The binder covers a patch of its target, a PAS domain-containing protein from Gammaproteobacteria, that runs from a set of strands, across a loop and onto a helical stretch near the end of the chain. Aromatic and aliphatic side chains lie along this surface, with charged ones scattered among them. The binder is a helical minibinder of 89 residues.

Target sequence: MENYALLAFRHAPTPIVVLSYRRIKALNDAFANLFGYTHDELLNQSMQKLFPSVEDFEKIGKEALTGLGLQTNRHYCDERFMRHKTGEIFWATTHGRTLTPDDPFKLAIWHFEKKPQVLSESQLTAREAQIAQYVV

Starting binder sequence: DIIKKFAKIVLELFKLVRKAIKNGKNEESLKEALSIFKPYYHELKRLAKASNSEENEEAKELLEIARDLMAILQNALQKVKEKEEEEKQ

Modelled complex:
Amino acid sequence: MENYALLAFRHAPTPIVVLSYRRIKALNDAFANLFGYTHDELLNQSMQKLFPSVEDFEKIGKEALTGLGLQTNRHYCDERFMRHKTGEIFWATTHGRTLTPDDPFKLAIWHFEKKPQVLSESQLTAREAQIAQYVV
Amino acid sequence: DIIKKFAKIVLELFKLVRKAIKNGKNEESLKEALSIFKPYYHELKRLAKASNSEENEEAKELLEIARDLMAILQNALQKVKEKEEEEKQ
Repeated sequence: MENYALLAFRHAPTPIVVLSYRRIKALNDAFANLFGYTHDELLNQSMQKLFPSVEDFEKIGKEALTGLGLQTNRHYCDERFMRHKTGEIFWATTHGRTLTPDDPFKLAIWHFEKKPQVLSESQLTAREAQIAQYVV
Repeated sequence: DIIKKFAKIVLELFKLVRKAIKNGKNEESLKEALSIFKPYYHELKRLAKASNSEENEEAKELLEIARDLMAILQNALQKVKEKEEEEKQ
């Protein structure tokens, strides 16, 4: 008999990760694909390398700790830049929930939604002209 | 008009990005630009909440543009940091 819960987690289209003290204890295929790593490359690793910098990782950690601790039955939602294995920086909305409210980072589950980037450096002048029309 | 206010802020962000690019894409200039950029972005989010504009299509477009502008700065900074690490090897 297949483990239907494991199948649902593994194959869910949404990137999902399970963390203990900000280390990756489980991840699904969608999460690995989002960041461009294999499952084995991420398992038991710190989330730190998936942030643009150590400073960003620490700042977001402080904010997440407070937010997770305040919400017992509601997802903590935030948005931030993340870093792909190739070094690409992308924007994502993140949703976290702790399973251990008294020690919020002991066991937490997160899911991610990548936000596509549509404006490039080559389009700056043209796009600025469009936005200026709102001010006229 | 709240959308006009959003647009004015976003236009300042365009100027900031262009200045950082014009000054040469170096780590110091890009970090400075990002440190100035982030408070403006937080102000846009605050205004969207305070004015109940989070579901307004123009406000969503302007916030998306602001995120894209910030991503341009972040990716440029990442490239510069990677080049400097390679040169140290």

All structures and binding outcomes here are computed, and none is measured. Each candidate makes one edit to the baseline, the best design so far, which at first is the starting binder.

## Candidate 1: I3Y

I3Y, near the start of the binder's first helix, leaves predicted affinity about the same. Ile3 rests against the target's Tyr134, whereas the larger tyrosine only grazes it. The binder's Glu61 also loses its hydrogen bond to Tyr134, while its Phe14 gains contact with the target's Ile131. These shifts may offset one another, and the baseline keeps Ile3.

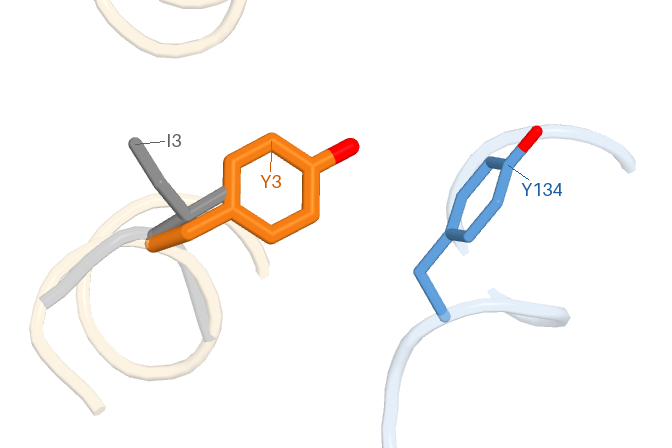
The I3Y edit beside Tyr134, with the old side chain in gray, the new one in orange and target residues in blue. Here and below, any dashes link polar atoms that lie close in one sampled model; the text counts only contacts that most of the models share.

## Candidate 2: E58A

With E58A in the third helix, predicted affinity is lower. Glu58 lies against the target's Tyr134, which the short alanine hardly reaches. Farther off, the salt bridge from the binder's Lys45 to the target's Glu79 disappears. Either loss could contribute, and the edit is dropped.

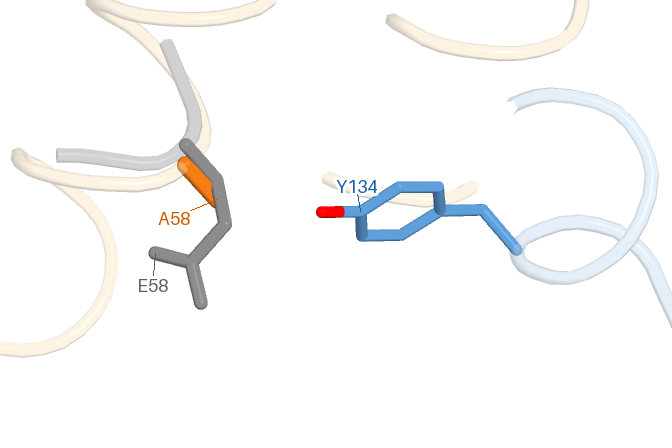
The E58A edit, shown with the target's Tyr134.

## Candidate 3: M70L

M70L, farther along the third helix, lowers predicted affinity. Methionine and leucine both pack against Phe81 and Trp91 on the target's strands. The binder's Arg67 gains a backbone hydrogen bond to Trp91 and comes up against the target's Lys115, a like charge. The contacts do not clearly explain the decline, though flexible methionine may fit the aromatic rings better than branched leucine does. Met70 stays.

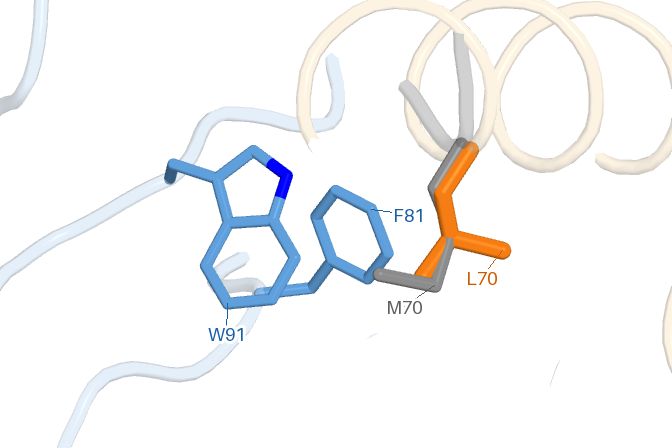
The M70L edit with the target's Phe81 and Trp91.

## Candidate 4: A7I

Predicted affinity holds steady with A7I in the first helix. Ala7 touches only Tyr134 on the target, and isoleucine extends that to Ile131 and Val135. However, the binder's Glu58, Glu61 and Leu62 all lose their contacts with Tyr134. The extra bulk seems to trade one set of interactions for another, so the baseline is unchanged.

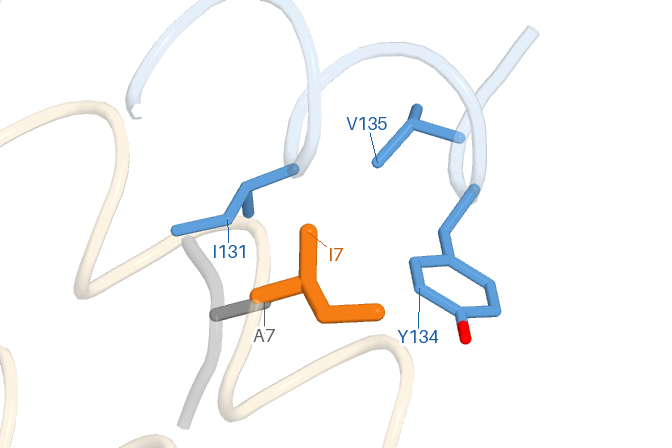
The A7I edit among the target's Ile131, Tyr134 and Val135.

## Candidate 5: E64P

E64P, within the third helix, makes predicted affinity far lower. Glu64 only brushes the target's Pro116 and Val118, yet with proline the binder has no reliable modelled placement on the target. Proline lacks the backbone NH that helical hydrogen bonding needs, so it probably distorts a helix that supplies much of the interface. The edit is discarded.

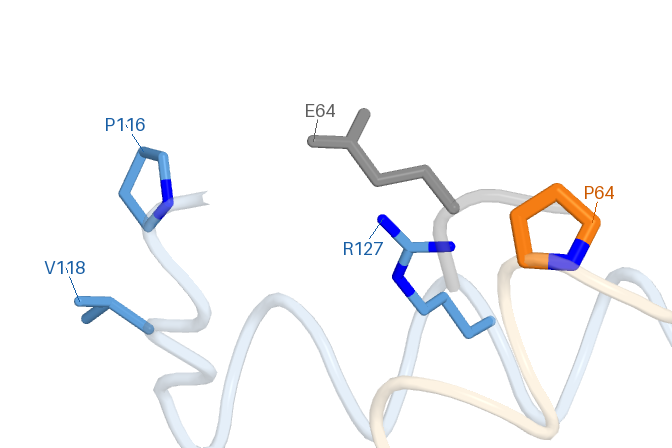
The E64P edit, drawn with the target's Pro116, Val118 and Arg127.

## Candidate 6: Q74V

For Q74V, late in the third helix, predicted affinity is higher. Glutamine and valine both contact the target's Phe81 and Ile89, but a compact nonpolar side chain plausibly suits these hydrophobic partners better than a polar amide. The binder's Arg67 also gains a backbone hydrogen bond to Trp91 and contact with Lys115. Those same changes accompany M70L, so they are unlikely to explain the gain alone. Val74 joins the baseline.

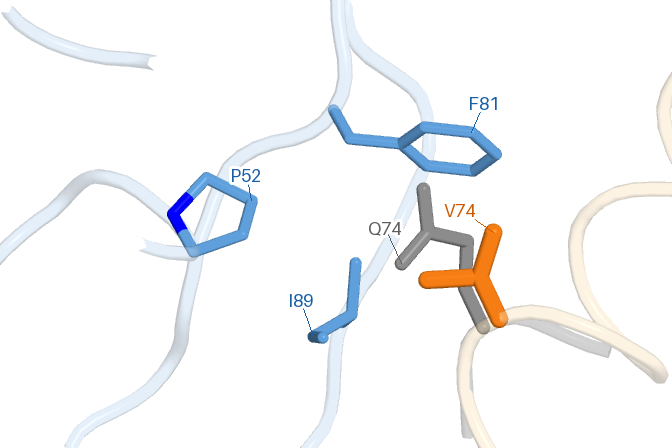
The Q74V edit with the target's Pro52, Phe81 and Ile89.

## Candidate 7: R67N

R67N, in the middle of the third helix, brings a large drop in predicted affinity. In the current baseline, Arg67 forms a salt bridge with the target's Glu79, makes a backbone hydrogen bond to Trp91, and lies against Trp91 and Lys115. Asparagine retains only the packing on Trp91, and the binder's Tyr41 loses its hydrogen bond to Glu79 too. A short, neutral side chain apparently cannot sustain this network, so Arg67 remains.

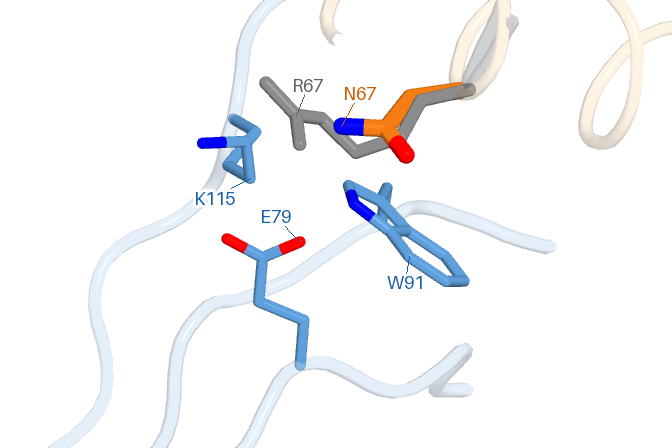
The R67N edit near the target's Glu79, Trp91 and Lys115.

## Candidate 8: I72L

Predicted affinity is much lower with I72L, also in the third helix. Ile72 sits against Ser120 in the target's loop. Leucine keeps that contact and reaches Glu121, while the binder's Phe14 loses touch with the target's Leu119. Such modest changes do not readily account for the size of the drop, but moving the side chain's branch point may disturb a close fit. The baseline keeps isoleucine.

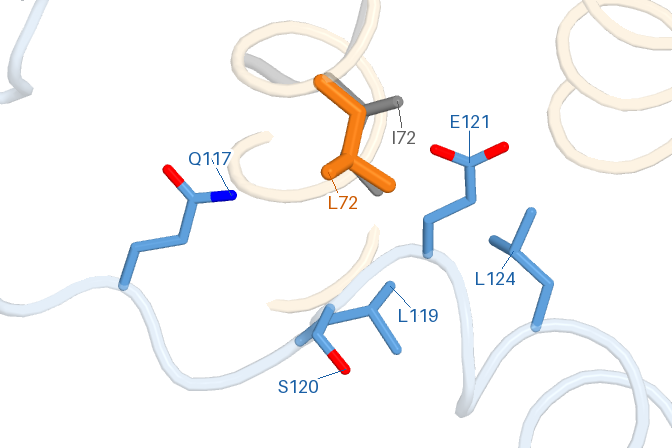
The I72L edit alongside the target's Gln117, Leu119, Ser120, Glu121 and Leu124.

## Candidate 9: I72D

At the same position, I72D sharply lowers predicted affinity. The baseline has isoleucine against the target's Ser120, but aspartate yields no dependable model of the complex, so its contacts cannot be read. Burying a charge is generally costly, and the target's nearby Glu121 could repel it. Taken with the leucine result, this suggests that both shape and nonpolar character matter here. Ile72 stays.

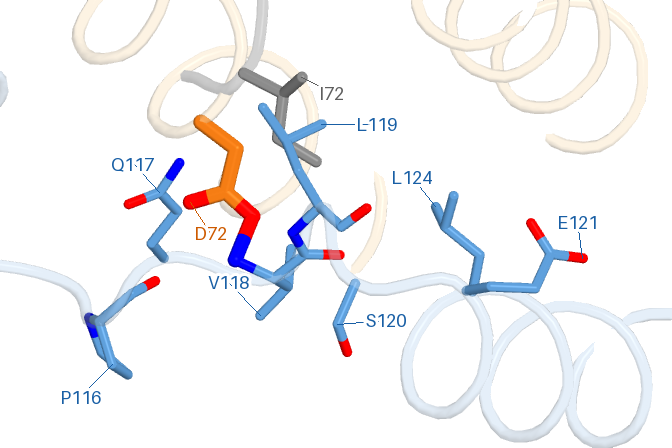
The I72D edit with the target's stretch from Pro116 to Glu121, plus Leu124.

## Candidate 10: D68S

D68S, midway along the third helix, raises predicted affinity. Asp68 packs against the target's Gln117 and Leu119 and hydrogen bonds to the backbone of Val118 and Leu119. Serine keeps the Val118 bond and the Leu119 packing, and its own backbone now bonds to Gln117. The bond to Leu119 goes, as does the contact between that residue and the binder's Leu69. A small, neutral hydroxyl may be easier to tuck against this loop than a carboxylate, which must shed tightly held water. Ser68 is carried forward with Val74.

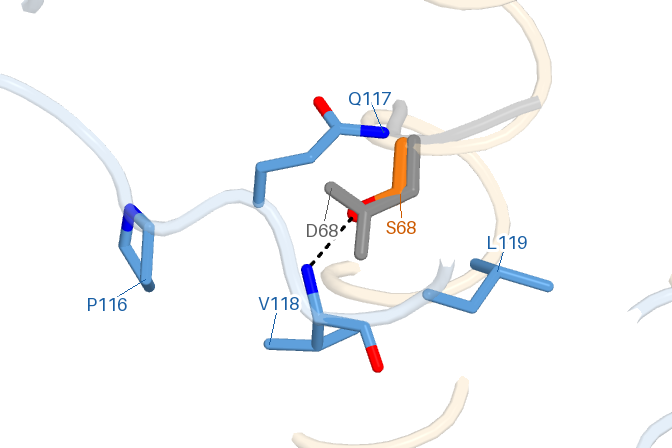
The D68S edit beside the target's Pro116, Gln117, Val118 and Leu119.

## Candidate 11: I21V

I21V, toward the end of the first helix, makes little difference to predicted affinity. Both side chains rest on the target's Glu121, so isoleucine's extra carbon appears dispensable. With nothing gained, the baseline retains Ile21.

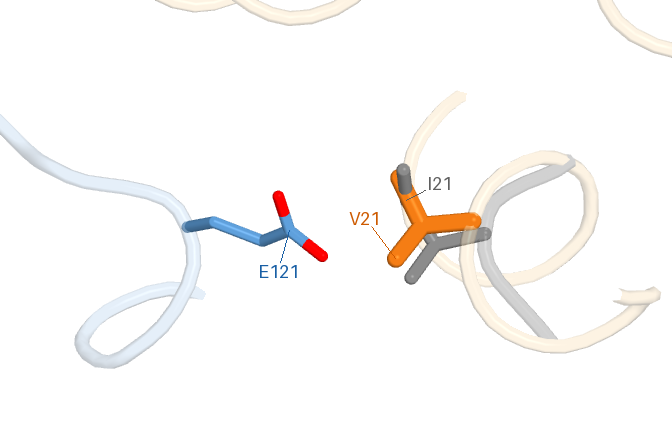
The I21V edit and the target's Glu121.

## Candidate 12: I65T

After I65T in the third helix, predicted affinity is essentially unchanged. Ile65 packs against the target's Arg127 and Ile131, whereas the smaller, more polar threonine only skims Val118, Leu119 and Arg127. The binder's Val10 and Phe14 pick up contact with Ile131, which may make up the difference. The edit is not kept.

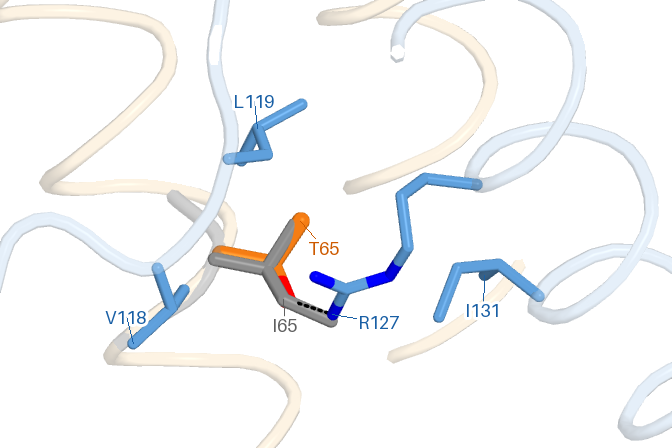
The I65T edit with the target's Val118, Leu119, Arg127 and Ile131.

## Candidate 13: E58K

E58K reverses a charge in the third helix, and predicted affinity stays about level. Lysine lies against the target's Tyr134 as glutamate does, although the binder's Ile3 loses contact with that ring. Since alanine fares worse on the earlier baseline, reach seems to matter more here than the sign of the charge. Glu58 remains.

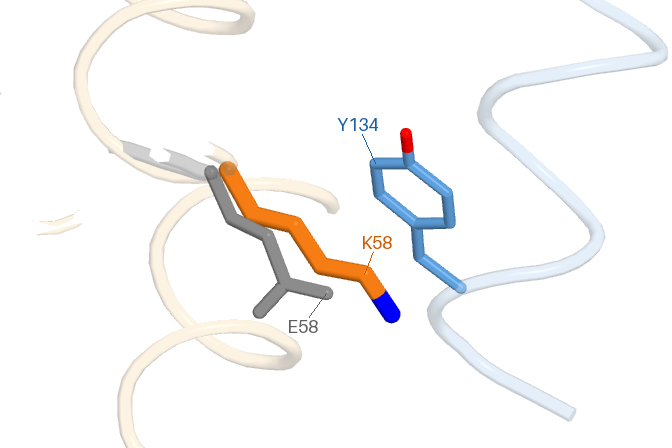
The E58K edit next to the target's Tyr134.

## Candidate 14: L11I

L11I, in the middle of the first helix, has no appreciable effect on predicted affinity. Leu11 spans the target's Glu128, Ile131, Ala132 and Val135, while isoleucine touches just Ile131 and Ala132. The binder's Ala71 also slips away from the target's Phe81. Partial hydrophobic coverage of this helical patch appears sufficient, and the baseline stands.

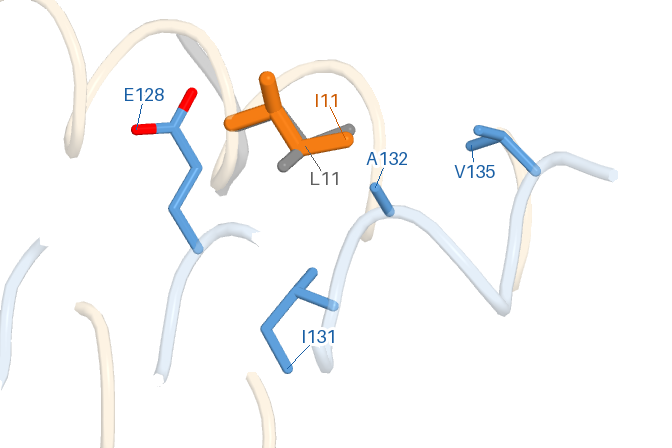
The L11I edit facing the target's Glu128, Ile131, Ala132 and Val135.

## Candidate 15: R67F

With R67F in the third helix, predicted affinity is far lower. Phenylalanine preserves packing against the target's Trp91 and Lys115 and removes the like-charge pairing with the latter, while the binder's Ile65 gains contact with Leu119. But the salt bridge to Glu79 and the backbone hydrogen bond to Trp91 both vanish, as they do with asparagine. Those polar interactions therefore look more valuable than bulk alone, and Arg67 is retained.

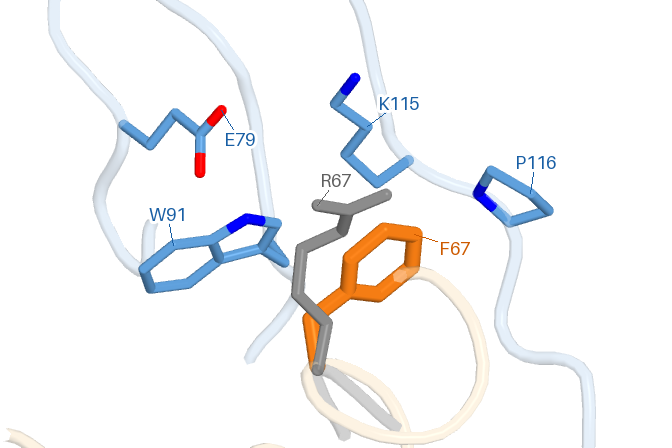
The R67F edit with the target's Glu79, Trp91, Lys115 and Pro116.

## Candidate 16: L11M

Back in the first helix, L11M gives about the same predicted affinity as the baseline. Methionine keeps leucine's contacts with the target's Ala132 and Val135 but gives up Glu128 and Ile131. Along with the isoleucine result, this suggests a site that accepts several nonpolar shapes. Leu11 stays.

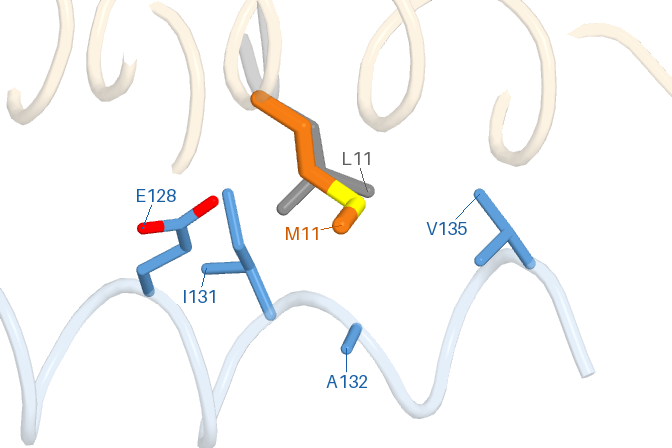
The L11M edit, shown with the target's Glu128, Ile131, Ala132 and Val135.

## Candidate 17: K45D

K45D, in the second helix, results in lower predicted affinity. Lys45 forms a salt bridge with the target's Glu79, whereas aspartate, shorter and of the same charge as Glu79, finds no lasting partner. Elsewhere, the binder's Glu61 gains a salt bridge to Arg127, Glu64 meets Pro116 and Ile65 meets Leu119, but these apparently do not compensate. The edit is dropped.

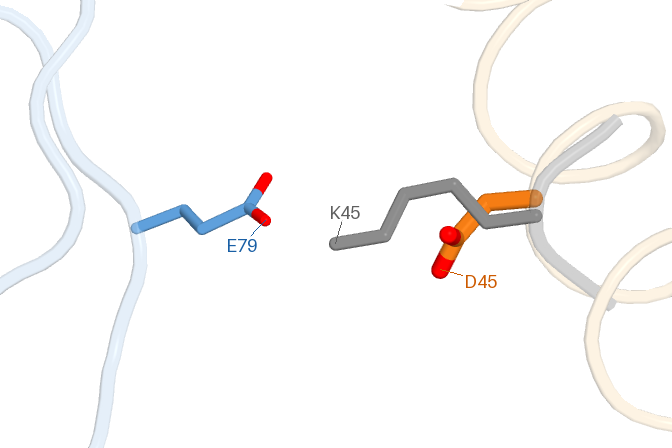
The K45D edit near the target's Glu79.

## What this target wants

The best design carries Q74V and D68S, and its predicted affinity is far higher than that of the starting binder, with a confidently modelled interface.

Final binder sequence: DIIKKFAKIVLELFKLVRKAIKNGKNEESLKEALSIFKPYYHELKRLAKASNSEENEEAKELLEIARSLMAILVNALQKVKEKEEEEKQ

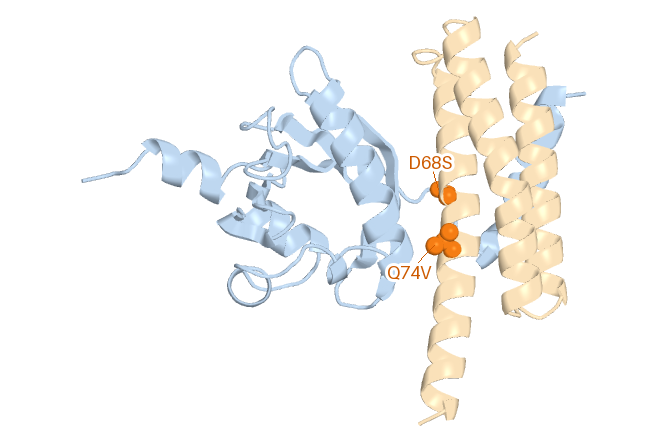
The whole final complex, with the target in pale blue, the binder in pale orange and the side chains that differ from the start as orange spheres.

On the target's strands, the predictions favor positive charge facing Glu79, supplied by the binder's Arg67 and Lys45, with Arg67 also lying against Trp91. Next to these, they favor methionine at binder position 70 against Phe81 and Trp91, and a compact nonpolar valine at 74 against Phe81 and Ile89. Along the target's loop, they prefer a small, neutral serine at binder position 68 for hydrogen bonding, and isoleucine at 72 against Ser120.

The target's helical patch around Ile131, Tyr134 and Val135 looks more forgiving. Binder position 11 accepts leucine, isoleucine or methionine, and position 58 takes a long side chain of either charge. The substitutions tried at 3, 7, 21 and 65 are also tolerated, without improving predicted affinity.

The predictions argue against proline within the third helix, replacing Arg67 with a neutral residue, placing an acid at 45 or 72, and trimming position 58 to alanine. They also caution against assuming that similar hydrophobic residues are interchangeable, since leucine is disfavored at both 70 and 72.